The target is a DUF1659 domain-containing protein from Vagococcus.

Target sequence: MKQWESTSLEVYFDVEGETSPKKVSLRNVVQEPEEEAVKGLGQTLGTLSPEEQSYNSSVIVNKSRVL

Starting nanobody binder, numbered sequentially along the chain: QVQLVESGGGPVEAGGSLRLSCAASGRTSSIKLMAWFRQAPGKEREFLSVLFLKEYIVSIADSVKGRFTMSRDPAKITVYLQMNGLKPEDTAVYYCAATSRVSLDDVEDPDYYSDWGQGTQVTVSS

Structure prediction before any mutation:
């Protein structure tokens, strides 16, 4: 039996002059966040950041316990 | 200018439930995030939950996960905190907060929020 425990959200940005994306995270989000909502949040964060940083992608991380 | 008004607090027996409301008024179109915090006597303000108003994404603090849930009225800028399985340790003043900024890694910091309600007292008796 698989039981959902947690979901977290990771948002990645490309930073000019850097080889690795910058990551910001939000823990303990509601189960099954809508894909368009997650993308929209990431794009909004990118729009509000300095010009040297742009939205790359988001990762939804689900954790489930097998009983 | 944004005004936040909490309601729904009061005395409750251990194991009971309460639903807090926070109604926003004024220049509410600028609000991006709303959050719940609480402060027990002699302690620092503790983050409980945040809701991203446009995206409907909610995050809950570990300390109350599974007992508290946050939601929003679909038609107006009002957020709720449903509190179940209340314990004496939940006794505190509960605050609603709001900001026009969007961030993921600052949401638990009280200084991130620009607007605060006056708070509502929750008292859980044994």
């Amino acid at each position: 039996m698989k039981q959902w425990e947690s979901t977290s959200l990771e948002v990645y940005f490309d930073v000019e002059g850097e080889t690795s994306p910058k990551k910001v995270s939000l823990r303990n989000v509601v189960q099954e966040p809508e894909e368009e909502a997650v993308k929209g949040l990431g794009q909004t964060l990118g729009t509000l950041s300095p010009e040297e940083q742009s939205y790359n992608s988001s990762v939804i991380v689900n954790k489930s316990r097998v009983l | 200018q944004v005004q936040l008004v909490e309601s729904g607090g009061g005395p409750v027996e251990a194991g009971g439930s309460l639903r807090l409301s926070c109604a926003a008024s004024g220049r509410t179109s600028s609000i991006k995030l709303m959050a719940w915090f609480r402060q027990a006597p002699g302690k620092e303000r503790e983050f409980l939950s945040v809701l991203f108003l446009k995206e409907y994404i909610v995050s809950i603090a570990d300390s109350v996960k599974g007992r508290f849930t946050m939601s929003r009225d679909p038609a107006k800028i009002t957020v709720y905190l449903q509190m179940n399985g209340l314990k004496p340790e939940d006794t505190a003043v509960y605050y609603c907060a709001a900001t026009s900024r969007v961030s993921l890694d600052d949401v638990e910091d009280p200084d991130y929020y620009s607007d605060w309600g006056q708070g509502t007292q929750v008292t859980v008796s044994s």

All structures and outcomes here are computed rather than measured, so real binding may differ.

## Candidate 1

The starting design is the first template. Its E55, in CDR2, rests against target helix residues A37 and L41, while S103, in CDR3, only grazes target L45. How do the mutations E55F and S103Y fare?

Result: The calculation disfavors them. F55 adds target G40 and T44, but Y103 merely brushes target P50. Binder V58 loses its backbone hydrogen bond to target V30, a loss that may outweigh the extra helix coverage.

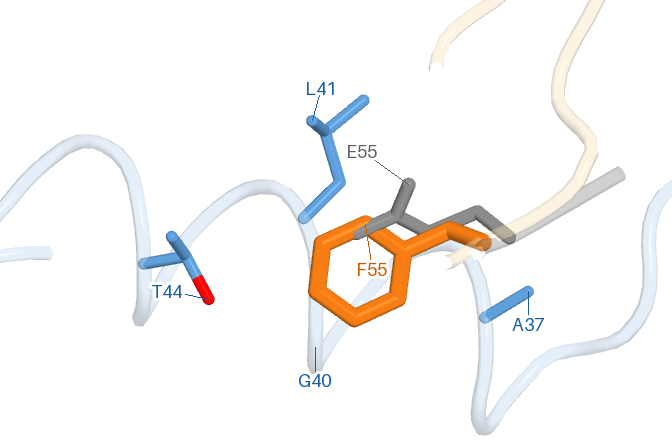
E55F beside target A37, G40, L41 and T44, with the old side chain gray, the new one orange and target residues blue. Here and below, any dashes link polar atoms that lie close in one sampled model; a bond that most other predictions lack is treated as absent in the text.

## Candidate 2

Binder D105, in CDR3, lightly touches target strand residues V24 and S25. What happens when D105Y accompanies E55F at the helix?

Result: The modelled interface deteriorates. Y105 lies against target K22 and V24 and hydrogen bonds to K22, but binder I57 and L104 lose target V38 and S25, respectively. Both candidates so far share F55, making it a suspect, though neither isolates it.

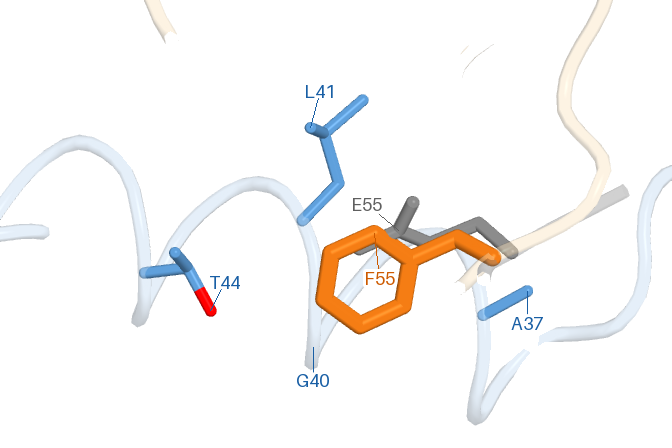
E55F with target A37, G40, L41 and T44.

## Candidate 3

In CDR2, I57 contacts target A37, V38 and L41. Binder S59 sits against target L26 and hydrogen bonds to the backbone of R27. What do I57V and S59N do?

Result: They are predicted to destabilize the complex greatly. The shorter V57 no longer reaches target V38. N59 keeps the backbone bond, but binder I60 and K65 lose hydrogen bonds to target N28, suggesting that the larger asparagine disturbs this polar network.

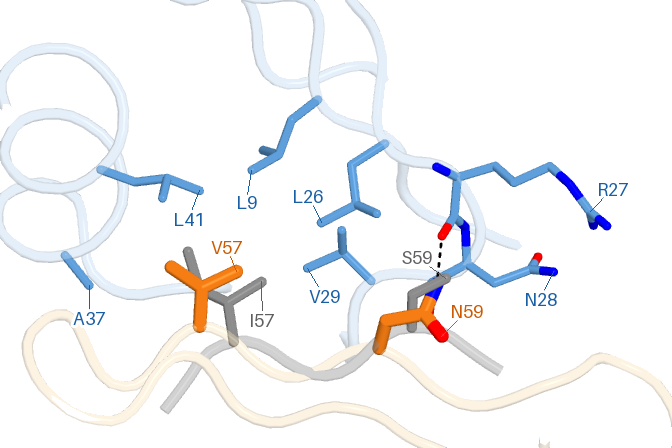
I57V and S59N near target L26, R27, N28, A37 and L41.

## Candidate 4

Binder L104, in CDR3, nestles among target V11, V24, S25, L26 and L45, and E55 touches the helix. How does E55K with L104P compare?

Result: It is far inferior by the score. K55 contacts only target G40, P104 moves to target F13, V24 and Q53, and binder V58 separates from target V30. Proline probably cannot fill leucine's hydrophobic site, although the charge reversal may also contribute.

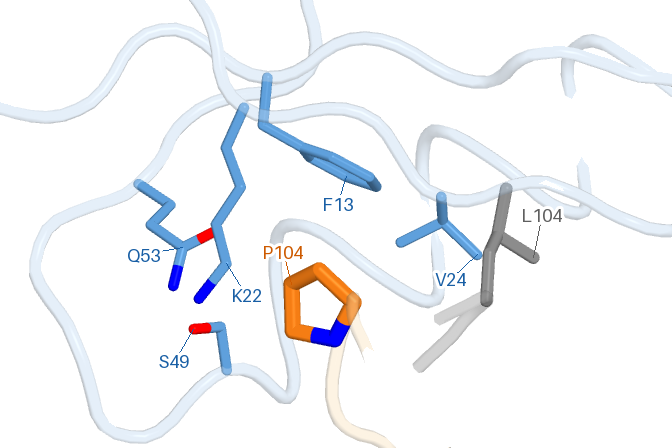
L104P with target F13, V24 and Q53, the old binder laid onto the new pose.

## Candidate 5

Binder S103 skims target L45, and D105 skims target V24 and S25. Do the conservative mutations S103A and D105N matter?

Result: The pair is disfavored by the calculation. Both new residues make the same faint contacts as before, so the contacts offer no explanation.

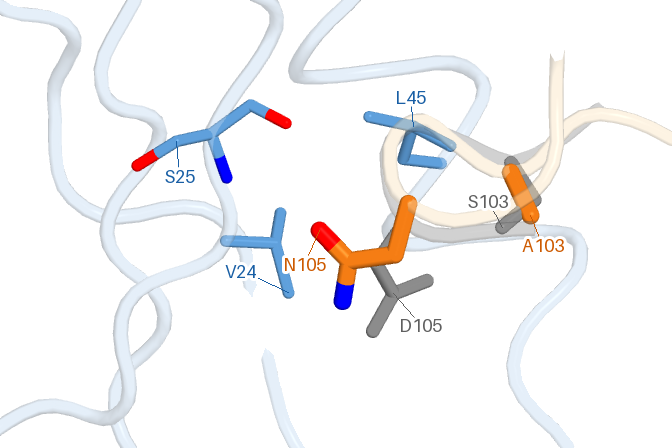
S103A and D105N with target V24, S25 and L45.

## Candidate 6

Binder I57 lies on target A37, V38 and L41, while D105 hardly meets the strand. What follows from I57F and D105Y?

Result: The modelled interface improves, and this becomes the template. The pose shifts: F57 reaches target L9, V29, V30, P33 and L41, while Y105 covers V24 and hydrogen bonds to Q53. Binder K32 and F52 gain helix contacts, though V58 and I60 lose backbone bonds. Broader nonpolar packing probably compensates. Y105 also appeared in candidate 2, so its value may depend on the accompanying mutation.

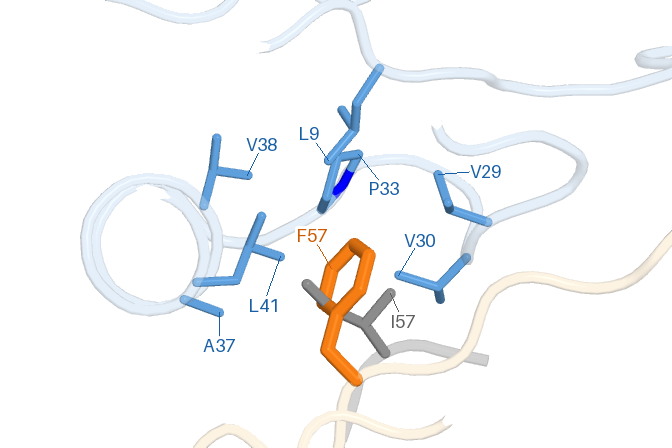
I57F among target L9, V29, V30, P33 and L41.

## Candidate 7

Binder L33, in CDR1, is loosely adjacent to target T44, L45 and L48. F52, in CDR2, presses on target L26, L41 and L45. What is the effect of L33I and F52M?

Result: The calculation strongly disfavors them. I33 contacts target L48, and M52 trades target L26 for T44. Binder E55 also loses a hydrogen bond to the target L41 backbone. A rigid ring may bridge strand and helix better than flexible methionine.

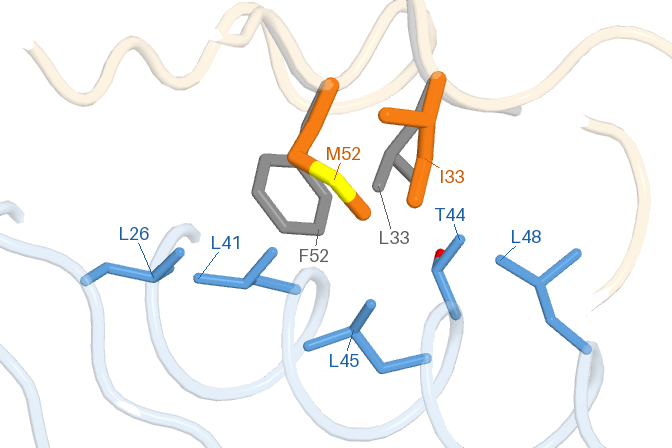
F52M and L33I with target L26, L41, T44, L45 and L48.

## Candidate 8

Binder E55 now contacts target G40 and L41 and hydrogen bonds to T44 and the L41 backbone. S59 retains target L26 and the R27 backbone. How do E55R and S59V perform?

Result: They are far inferior by the score, and no reliable binding arrangement emerges. Valine lacks serine's hydroxyl, and arginine is longer than glutamate and oppositely charged, so both sets of hydrogen bonds may suffer.

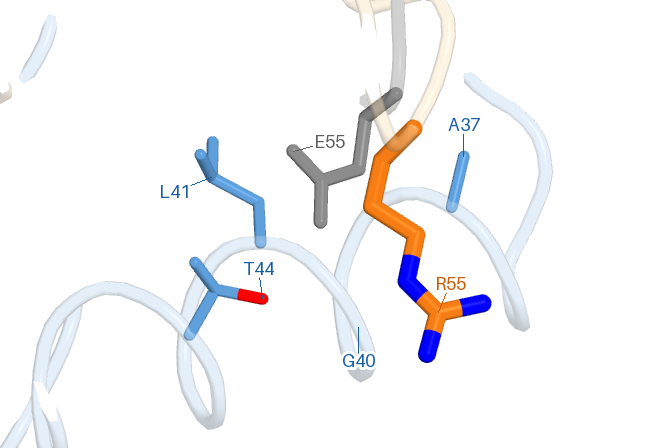
E55R with target A37, G40, L41 and T44.

## Candidate 9

Binder F57 contacts target L9, V29, V30, P33 and L41. V102, in CDR3, shares a backbone hydrogen bond with target L48. What comes of restoring isoleucine with F57I and adding V102S?

Result: The pair is predicted to stabilize the complex and is carried forward. I57 touches target V29, A37 and L41, and S102 preserves the backbone bond, which needs no particular side chain. The contacts do not explain the gain, but phenylalanine is evidently dispensable here.

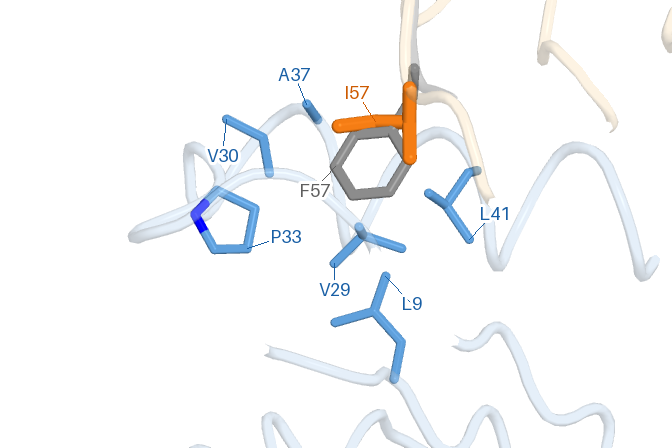
F57I near target V29, V30, P33, A37 and L41.

## Candidate 10

Binder I57 sits on target V29, A37 and L41. Y105 lies against target K22, V24 and Q53, hydrogen bonding to the last. How do I57Y and Y105W compare?

Result: The calculation favors them, giving a new template. Y57 contacts target V30, P33, A37 and L41 and hydrogen bonds to the E34 backbone. W105 spreads across target F13, V15, K22, V24, S49 and Q53 and hydrogen bonds to E51. Each offers a broad ring with a polar group, which likely suits these partly hydrophobic sites.

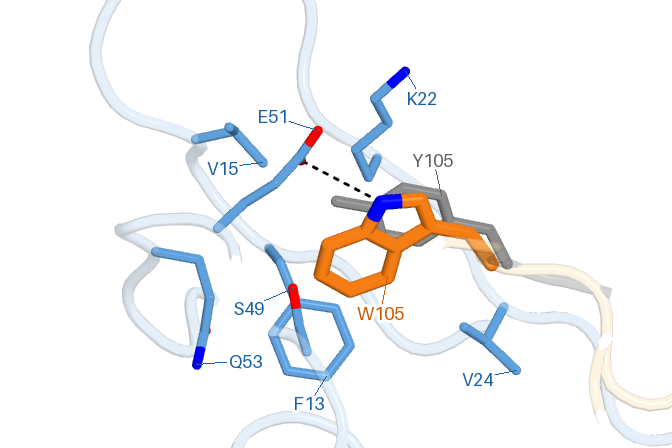
Y105W with target F13, V15, K22, V24, S49, E51 and Q53.

## Candidate 11

Binder E55 hydrogen bonds to target T44, and W105 covers the patch around target F13 and V24. What happens with E55D and W105D?

Result: The modelled interface deteriorates sharply, leaving no trustworthy pose. Aspartate may be too short to reach target T44 from position 55, and it cannot reproduce tryptophan's nonpolar surface at 105.

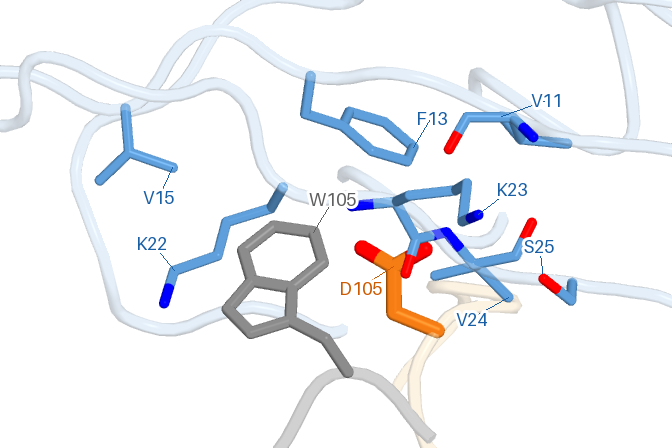
W105D near target F13, V15, K22 and V24, the variant laid onto the earlier design's pose.

## Candidate 12

Binder E55 contacts target G40, L41 and T44, while S102 bonds to target L48 through its backbone. Where do E55Y and S102T lead?

Result: This candidate is inferior by the score. T102 keeps the backbone bond. Y55 lies on target A37, G40 and L41 without bonding to T44, and binder W105 loses its bond to target E51. The added packing apparently fails to replace these polar contacts.

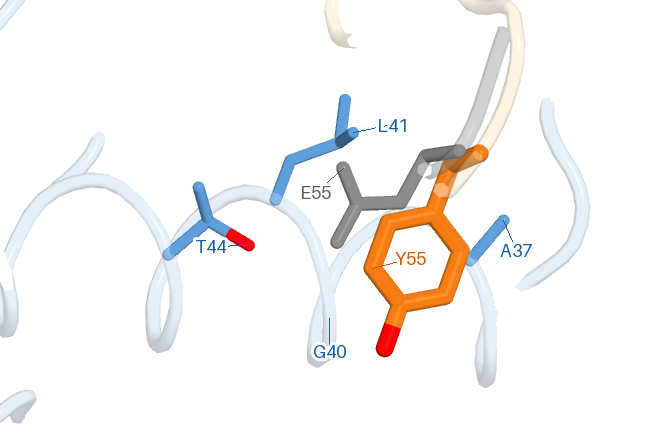
E55Y with target A37, G40, L41 and T44.

## Candidate 13

Binder Y57 spans target V30, P33, A37 and L41 and bonds to the E34 backbone. S103 rests on target P50. What do Y57E and S103Q bring?

Result: A large destabilization is predicted, and the model cannot place the binder with confidence. A carboxylate in the mostly nonpolar site at 57 is a plausible cause, though Q103 may share responsibility.

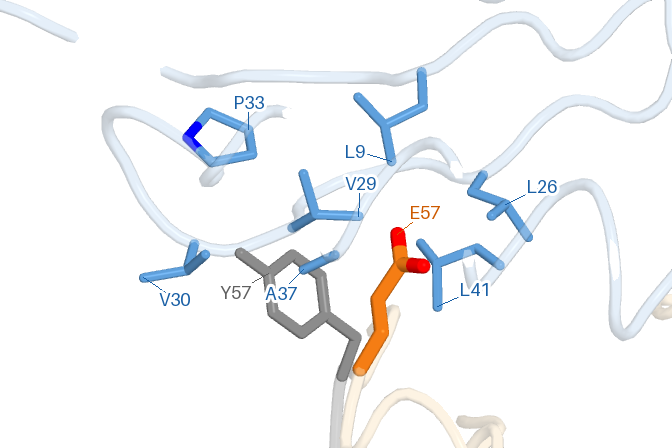
Y57E near target V30, P33, A37 and L41, the variant laid onto the earlier design's pose.

## Candidate 14

Binder S100, in CDR3, has only glancing contact with target T47 and L48, whereas W105 covers the patch around target F13. How do S100Y and W105Q fare?

Result: They are disfavored by the calculation. Y100 only brushes target L48, and Q105 is left with target K22 and a hydrogen bond to Q53. Uncovering target F13, V15 and V24 is the likely cost.

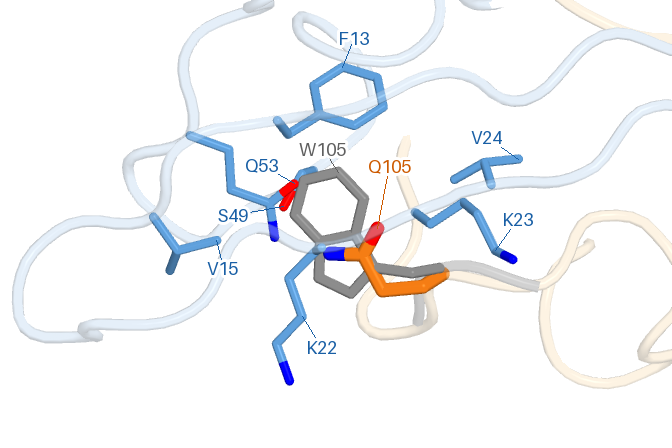
W105Q with target F13, V15, K22, V24 and Q53.

## Candidate 15

Binder Y57 reaches from the target helix to V30, P33 and the E34 backbone, and S102 bonds to target L48. What is the outcome of Y57L with S102K?

Result: The modelled interface deteriorates. L57 contacts only target A37, V38 and L41, K102 loses the backbone bond, and binder W105 no longer bonds to target E51. Leucine suits a nonpolar helix face but seems to lack tyrosine's reach and hydrogen bonding.

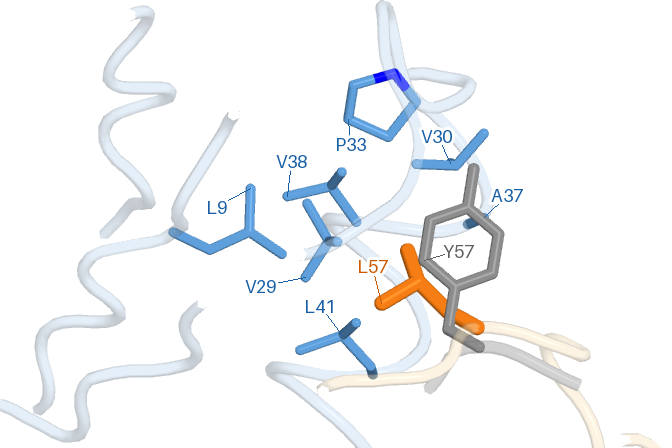
Y57L with target V30, P33, A37, V38 and L41.

## Candidate 16

Binder E108, in CDR3, forms a salt bridge with target R27, and E55 hydrogen bonds to target T44. What results from E55D and E108N?

Result: The calculation heavily disfavors the pair. D55 scarcely reaches the helix, and N108 makes no lasting target contact. Binder K65 and W105 also lose hydrogen bonds. Glutamate's length probably matters at 55, and its charge at 108.

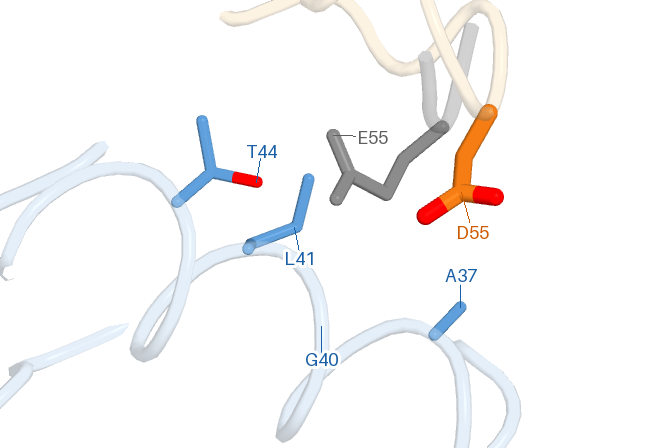
E55D with target A37, G40, L41 and T44.

## Candidate 17

Binder S59 engages target L26 and the R27 backbone, while W105 lies across target F13, V15 and V24. How do S59A and W105E perform?

Result: They are predicted to destabilize the complex markedly. A59 loses the hydrogen bond, and E105 retains only target K22 and a bond to Q53. Since Q105 made the same contacts at a smaller cost, the missing hydroxyl or the added charge may account for the difference.

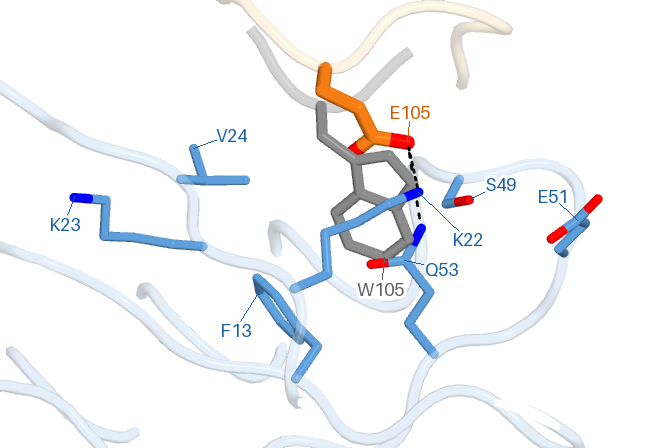
W105E with target F13, K22, V24, E51 and Q53.

## Candidate 18

Binder E55 bonds to target T44, and S100 sits at the fringe of target T47 and L48. What do E55M and S100W do?

Result: The candidate is far inferior by the score and yields no dependable pose. Methionine gives up the carboxylate that bonds to target T44, and tryptophan may crowd the helix end.

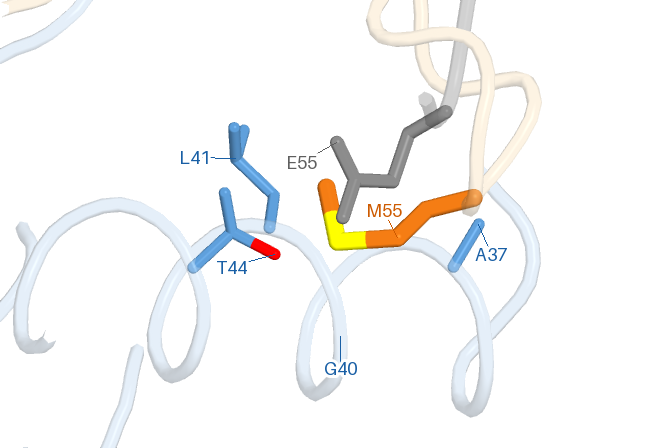
E55M with target A37, G40, L41 and T44.

## What the target wants

The best design is candidate 10, which differs from the start by I57Y, V102S and D105W. It is far superior by the score, and its interface is predicted with confidence.

Final sequence: QVQLVESGGGPVEAGGSLRLSCAASGRTSSIKLMAWFRQAPGKEREFLSVLFLKEYYVSIADSVKGRFTMSRDPAKITVYLQMNGLKPEDTAVYYCAATSRSSLWDVEDPDYYSDWGQGTQVTVSS

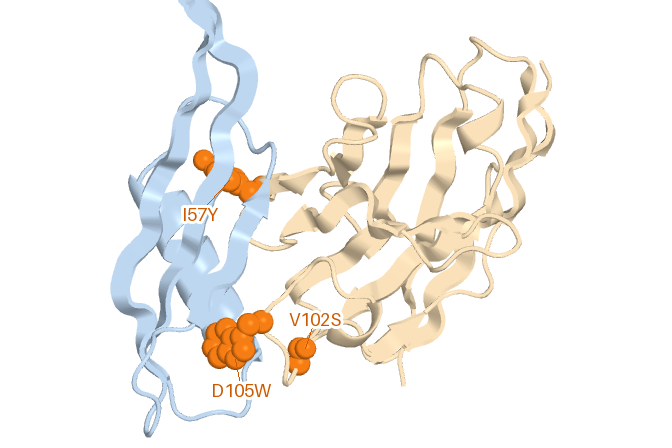
The final complex, with the target pale blue, the binder pale orange and side chains that differ from the start as orange spheres.

Because mutations came in pairs, individual preferences remain inferences. The predictions favor large aromatics capable of hydrogen bonding at two binder positions: Y57 between the target's V30–P33 loop and helix, and W105 over target F13, V15 and V24. Binder F52 links target L26 to the helix, while K32, L33 and Y112 gather around target L48.

The favored polar contacts pair binder E55 with target T44, small S59 with the target R27 backbone, and S102 with the target L48 backbone. Binder D62 and E108 supply negative charges for target R27, while framework I60, D62 and K65 hydrogen bond to target N28.

The predictions argue against replacing binder E55 or S59, or neutralizing E108. They also discourage acidic residues at 57 or 105, bulky rings at 100, methionine at 52, lysine at 102 and proline at 104.